The target was an Lrp/AsnC family transcriptional regulator from Neokomagataea, possibly a single domain of it. The binding site comprised an exposed β-strand, a neighbouring helix and a few nearby strand and loop residues.

Target sequence: MSEKLDHIDREIVRILQKQGTPSQRELAERVGLSQNACWRRLHALRNQGVICRDTVRLDPKALGLELTVFVLVRTRHHAREWFETFRNVVMAIPNIVDFFRIAGEYDYLMKVVARDMKDFDRVYQQIIGRVELDAITSYMTMETFADNRDLPV

Starting minibinder (76 residues): SNNSPGVVAVFKQDGKGRFEVEIPPDFLKQLKENMPPETVERLKSLMRRANEEQDHEIAIEFMELALELGREIAAL

Here is the predicted structure of the unmutated complex.
């Protein structure tokens, strides 16, 4: 990985986070480069993995995914084999859109998106039915003020 | 305790399957300020019944009502 991004690289990725498909001409003009120089920087950023993939952002409400639940998990199991089993269960459930190992009273944090409480309950039962967990705490959210914002560059 | 202003219900379950549902304190304050007392008591009654009876369907009913009331307050 490149250890450092310069000012121009940072400006390129700031633009791309807001407008994922500018023309190379448009991008080059905005950052003050020739098209060839801009292409070289963009190519390097992709090869280094700074730009990992091209995707679109979707509005969860437009898809009927109107419930977000944060789920905290504690386990007595700390073996690698248990974790690989748990990870496989989690990764098989598309409603689990974020999954983190954390420090403190709980070991893992998940963000679950669902249509409603019955849909969330279905997801919840898939988790607890497939792995042994010591404690689970779920926080039912009402409002999302910000979600998946641009990364600071 | 983690009492985010956007959280309307907390569901906790231990490894033996015993669960507890809670109304977050900040949300309870909003309910008392914005909802009729009988509505607040209905939500609290579902919470107590779910916890005392360990009835999963009552716990879901509690969380559904909490979400509904939270959305009504947000619309004010």
């Amino acid at each position: 990985m490149s250890e450092k991004l310069d000012h121009i690289d940072r400006e390129i990725v700031r633009i791309l986070q807001k407008q994922g498909t500018p023309s190379q001409r448009e991008l080059a003009e905005r950052v003050g480069l020739s098209q060839n120089a801009c292409w070289r920087r963009l190519h390097a950023l992709r090869n280094q993995g700074v730009i990992c993939r091209d995707t679109v952002r979707l509005d969860p409400k437009a898809l009927g995914l109107e419930l977000t639940v944060f789920v905290l998990v504690r386990t007595r199991h700390h073996a690698r084999e248990w974790f690989e089993t748990f990870r496989n269960v989690v990764m098989a459930i598309p409603n689990i859109v974020d999954f983190f190992r954390i420090a403190g009273e709980y070991d893992y944090l998940m963000k679950v998106v669902a249509r409603d409480m019955k849909d969330f309950d279905r997801v919840y039962q898939q988790i607890i039915g497939r792995v042994e967990l010591d404690a689970i705490t779920s926080y039912m959210t009402m409002e999302t003020f910000a979600d998946n914002r641009d990364l600071p560059v | 305790s983690n009492n985010s202003p956007g959280v309307v219900a907390v569901f906790k379950q231990d490894g033996k399957g015993r669960f507890e549902v809670e109304i977050p304190p900040d949300f309870l304050k909003q309910l008392k300020e914005n909802m009729p007392p009988e509505t607040v008591e209905r939500l609290k009654s579902l919470m107590r019944r779910a916890n005392e009876e360990q009835d999963h369907e009552i716990a879901i009913e509690f969380m559904e009502l909490a979400l509904e009331l939270g959305r009504e307050i947000a619309a004010l």

None of these binders was made or assayed, so every structure and binding effect is a prediction.

In the starting model, binder residues 6–15 ran along target residues D134–M142, pairing with them through backbone hydrogen bonds. The binder's third helix lay against target L67, M117, D121, M140 and E143. Each mutant was built on and compared with the best design so far, called the template, and all changes were in the binder.

The first mutant, Q13Y+G15S, was predicted to impair binding. Binder Q13 had hydrogen-bonded to target Y124 and the backbone of I136, while binder G15 had bonded to the backbone of target D134. The mutant could not be placed reliably on the target. A bulky ring may have fitted poorly at position 13, or the loop may have needed glycine's flexibility, but the effects could not be separated.

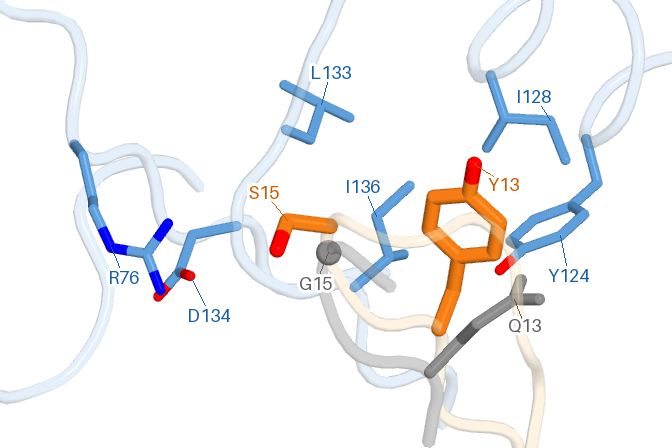
Q13Y+G15S near target Y124, D134 and I136, with old side chains in gray, new ones in orange and target residues in blue. The close-ups each come from a single predicted structure, whose polar contacts are dashed; the discussion ignores those that don't recur across predictions.

Predicted binding also suffered with K12R+R71Y. Binder K12 had rested against target T137, whereas R71, in the binder's third helix, had only grazed target E66 and M142. Arginine preserved the charge at position 12 and tyrosine removed it at 71, but without a dependable model of the complex, neither could be blamed.

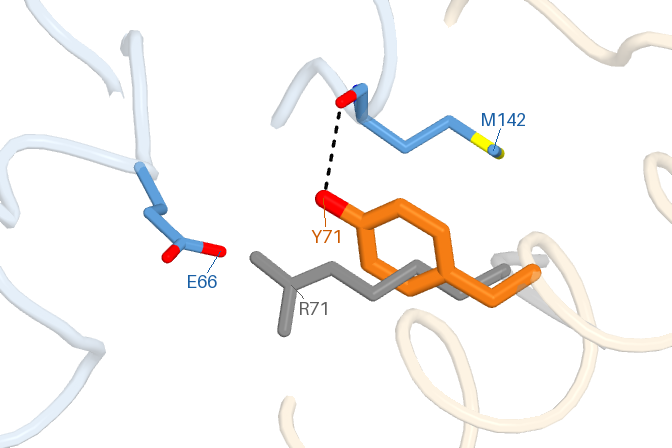
R71Y beside target E66 and M142.

Q13K+E64V was predicted to impair binding severely. Binder Q13 had supplied the hydrogen bond to target Y124, and binder E64 had lain against target M117. Lysine cannot accept a hydrogen bond as glutamine can, and valine is shorter than glutamate and less suited to a helix. Either could have mattered, although no trustworthy bound structure emerged.

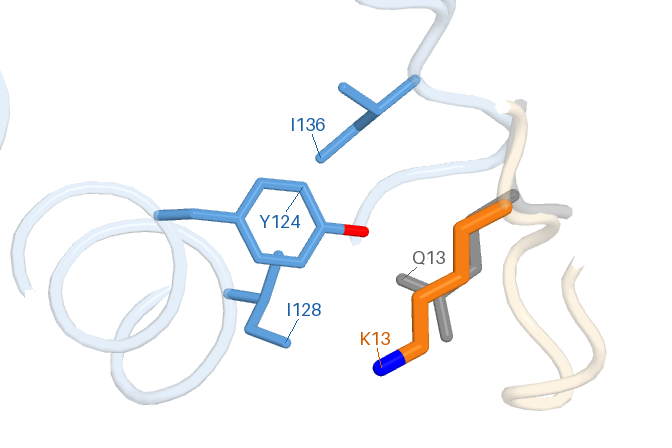
Q13K with target Y124, I128 and I136.

The single change H56W impaired predicted binding. Like the histidine, the tryptophan touched target D121 and hydrogen-bonded to it, and binder F11 gained a contact with target S138. These contacts did not explain the decline, and the starting design remained the template.

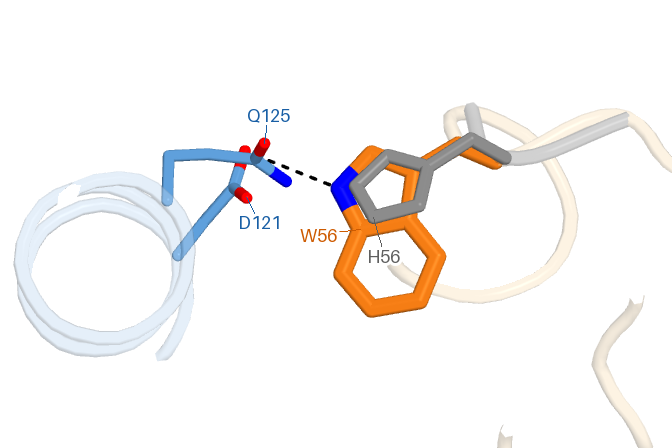
H56W next to target D121 and Q125.

F11L+L67V was predicted to improve binding and became the template. Binder L11 kept the phenylalanine's contact with target Y124 and its backbone bond to target S138. Binder residue 67, formerly seated against target L67 and M117, now only skimmed target L67 and M140. Smaller hydrophobic side chains may have let the strand and helix settle more comfortably, but neither change was tested alone.

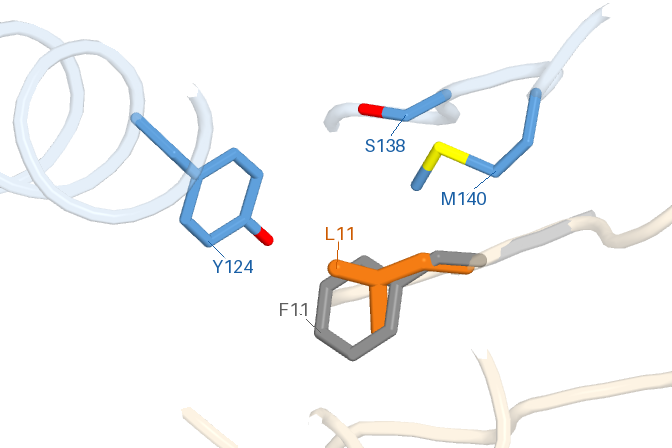
F11L among target Y124, S138 and M140.

On this template, L11K+D14Y was predicted to impair binding. Binder K11 retained the contacts with target Y124 and S138, and binder Y14 leaned on target A135, which the aspartate had scarcely reached. However, a hydrogen bond present in the template between binder H56 and target Q125 disappeared. That loss may have contributed, as may the cost of placing a charge in largely nonpolar surroundings.

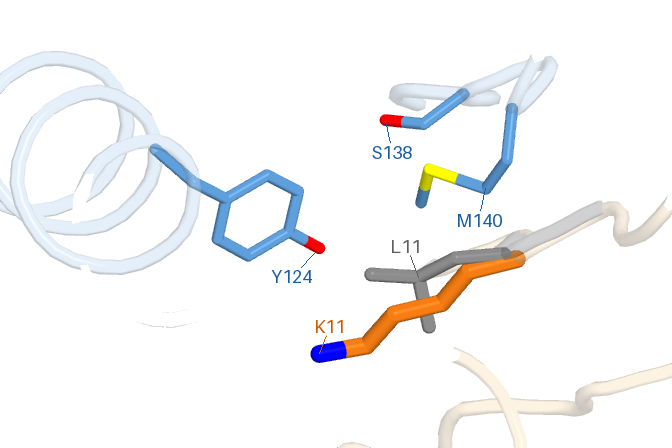
L11K with target Y124, S138 and M140.

D14V alone also impaired binding in the prediction. Aspartate and valine both made only marginal contact with target D134 and A135, so the added hydrophobicity brought no new packing. The contacts offered no clear reason for the loss.

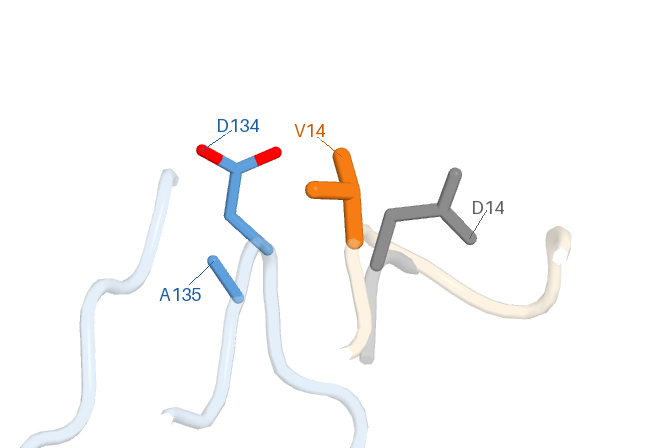
D14V alongside target D134 and A135.

For L11I+Q13F, the predicted impairment was large. Both original residues had engaged target Y124, leucine by packing and glutamine by a hydrogen bond, and the mutant had no well-defined binding mode. Phenylalanine's side chain cannot form that bond, and isoleucine branches closer to the backbone than leucine, so either could have disturbed this patch.

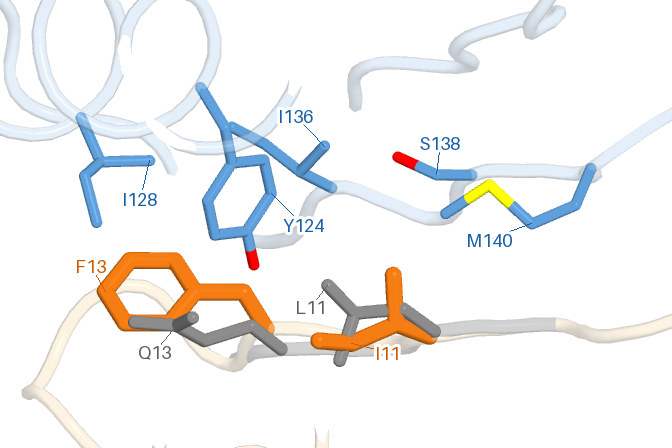
L11I+Q13F near target Y124, I128, I136, S138 and M140.

L11K+H56W was likewise predicted to impair binding greatly. In the template, binder L11 had touched target Y124, and binder H56 had hydrogen-bonded to target D121 and Q125. The new contacts were too uncertain to interpret. Lysine at position 11 had now appeared in two poorer mutants, suggesting, without proving, that charge was unwelcome there.

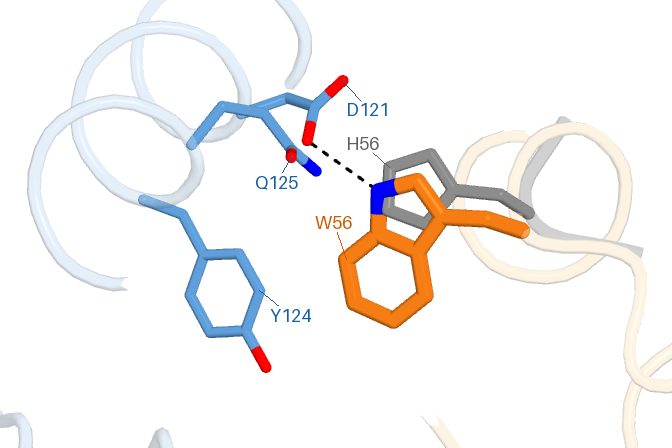
H56W, from L11K+H56W, with target D121, Y124 and Q125.

V8P+A74Q sharply impaired predicted binding, and the model gave no credible placement. Binder V8 had packed against target M140 and M142 and shared a backbone hydrogen bond with M140, while binder A74 had touched target M142 and E143. Proline lacks a backbone NH and distorts strands, making disrupted pairing a plausible cause, though the larger residue at 74 could also have interfered.

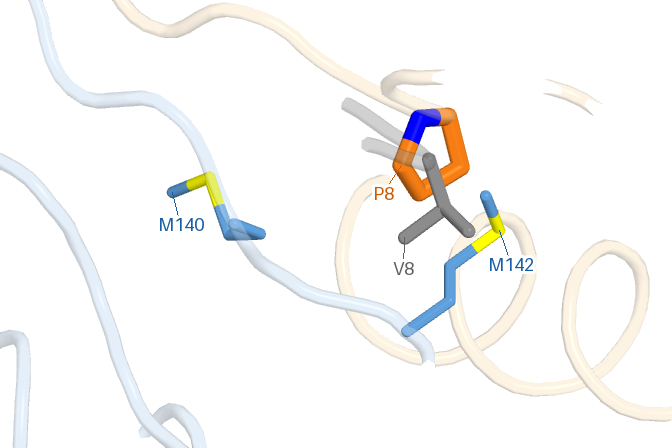
V8P beside target M140 and M142.

H56W, now made alone on the F11L+L67V template, was predicted to improve binding and was carried forward. Tryptophan kept the hydrogen bond to target D121, gave up the one to Q125, and shifted its packing from D121 to the aromatic Y124. Binder L11 also gained contact with target M140. The same change had been unfavorable in the starting design, so the smaller residues at 11 and 67 may have allowed the large indole ring to reach target Y124. The result also implicated lysine in the poor showing of L11K+H56W.

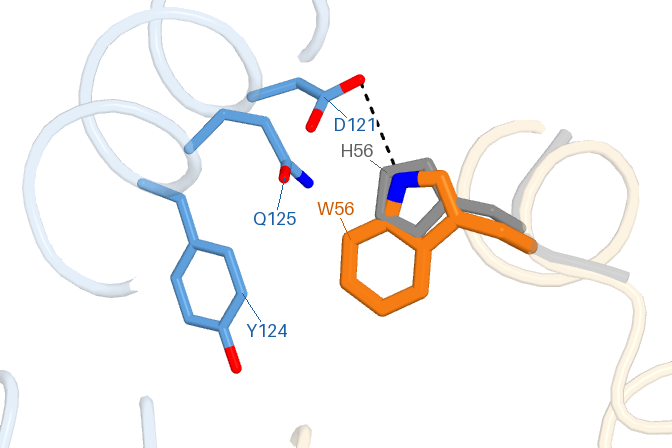
H56W among target D121, Y124 and Q125.

A large impairment of binding was predicted for M63R+V67I. Binder M63 had nestled against target M117 and M140, while binder V67 had lightly brushed target L67 and M117. No reliable complex was obtained. Forcing a charged arginine against two methionines seemed the likelier problem, although the changes were not separated.

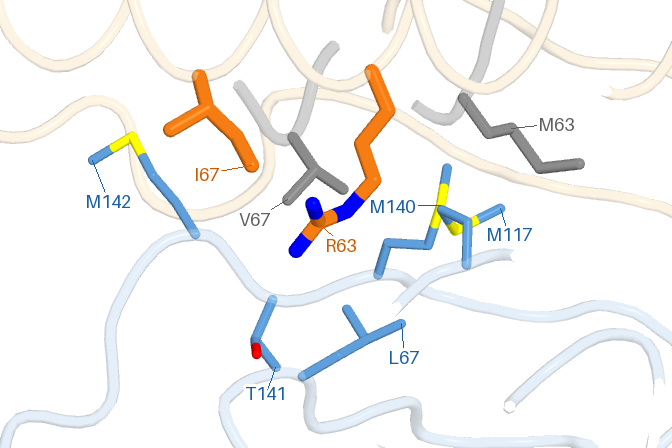
M63R+V67I facing target L67, M117, M140 and M142.

Q13H+M63G was predicted to impair binding as well. Binder H13 preserved the backbone bond to target I136 but lost the hydrogen bond to Y124. Glycine, with no side chain, lost target M140 and hardly reached M117. Elsewhere, binder R71 gained contact with target E66, and binder A74 lost target M142. The missing polar bond and the thinner hydrophobic packing were both plausible causes.

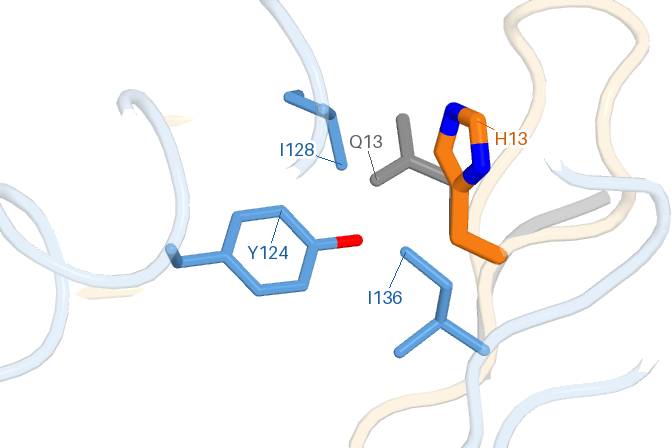
Q13H near target Y124, I128 and I136.

With R18N+Q30L, binding was predicted to improve, and both changes entered the template. Position 18, in the binder's second strand, had no persistent target contact before or after. Position 30, in its first helix, went from having none to packing against target M142. Binder I73 also gained that methionine, and binder V67 settled against target L67 and M117, while binder L11 and A74 lost target M140 and M142, respectively. A fuller hydrophobic enclosure of M142 could explain the gain, but an indirect contribution from R18N could not be excluded.

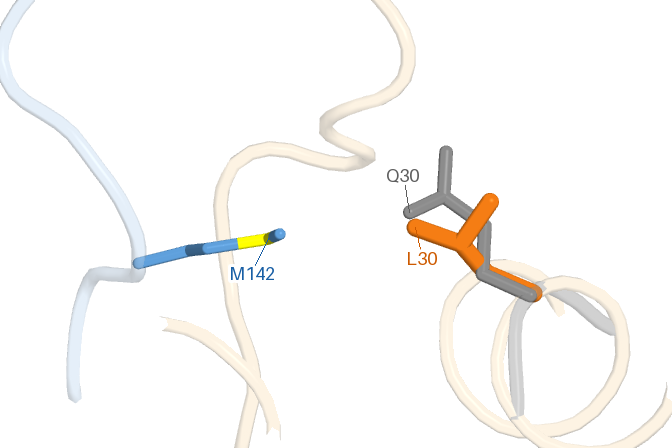
Q30L beside target M142.

V10A+V67I impaired the computed binding. Binder A10 still touched target Y139, and binder I67 added target M140 to the valine's contacts with target L67 and M117. Alanine may have covered too little of the tyrosine ring, or isoleucine may have crowded the helix against the target.

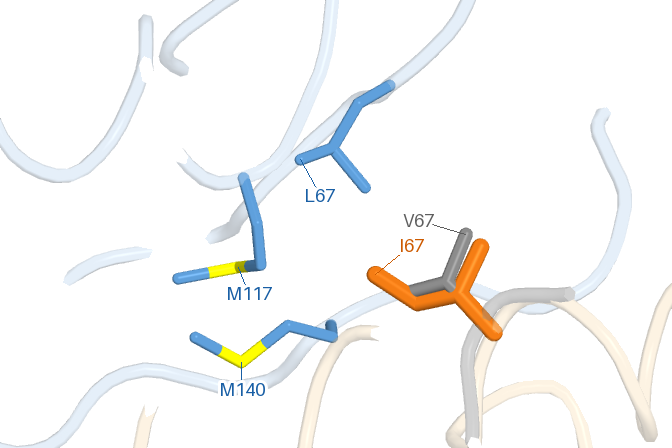
V67I with target L67, M117 and M140.

The mutant V8L+A74H was predicted to impair binding. Binder L8 kept the backbone bond to target M140, but its packing moved from M140 and M142 to T141 and M142. Binder H74 retained alanine's contact with target E143, adding a hydrogen bond to it and a contact with M142. Meanwhile, binder V67 lost target M117 and binder I73 lost target M142, suggesting that the larger side chains made their contacts at the expense of existing hydrophobic packing.

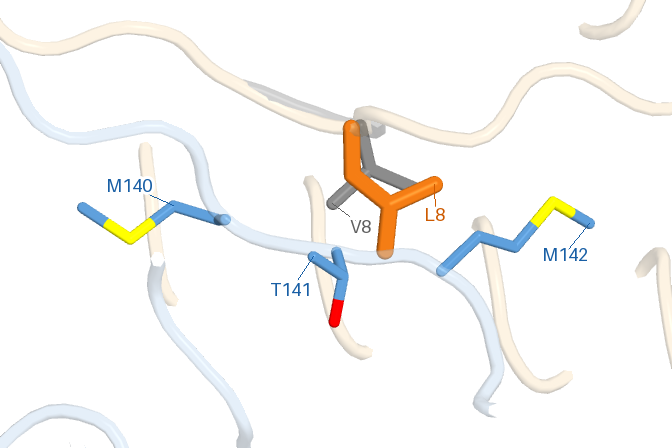
V8L against target M140, T141 and M142.

The best design overall carried F11L+R18N+Q30L+H56W+L67V. It was predicted to bind far better than the starting design, and its interface was modelled with confidence.

Final sequence: SNNSPGVVAVLKQDGKGNFEVEIPPDFLKLLKENMPPETVERLKSLMRRANEEQDWEIAIEFMELAVELGREIAAL

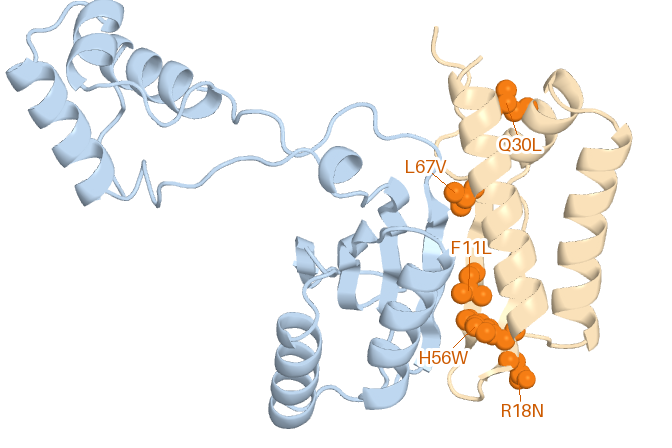
The final complex, with the target in pale blue, the binder in pale orange and side chains that differ from the start as orange spheres.

Overall, the predictions favored a binder whose residues 6–15 paired with target D134–M142 through the backbone. Along this stretch they favored valines at 8 and 10 against target M140, M142 and Y139, leucine at 11 against target Y124, and glutamine at 13 to hydrogen-bond to that tyrosine. Every mutant lacking this glutamine fared worse, although each carried a second change. From the binder's helices, they favored methionine at 63 and a compact valine at 67 over the hydrophobic patch of target L67, M117 and M140, with L30 and I73 covering target M142. Tryptophan at 56, bridging target D121 and Y124, was favored only once F11L+L67V was present.

The features to avoid, inferred mostly from paired changes, were proline in the pairing strand, positive charge at 11 or 63, very small residues at 10 or 63, and extra bulk at 8, 67 or 74. The predictions favored intact strand pairing, flanked by closely fitting nonpolar side chains and hydrogen bonds to target D121 and Y124.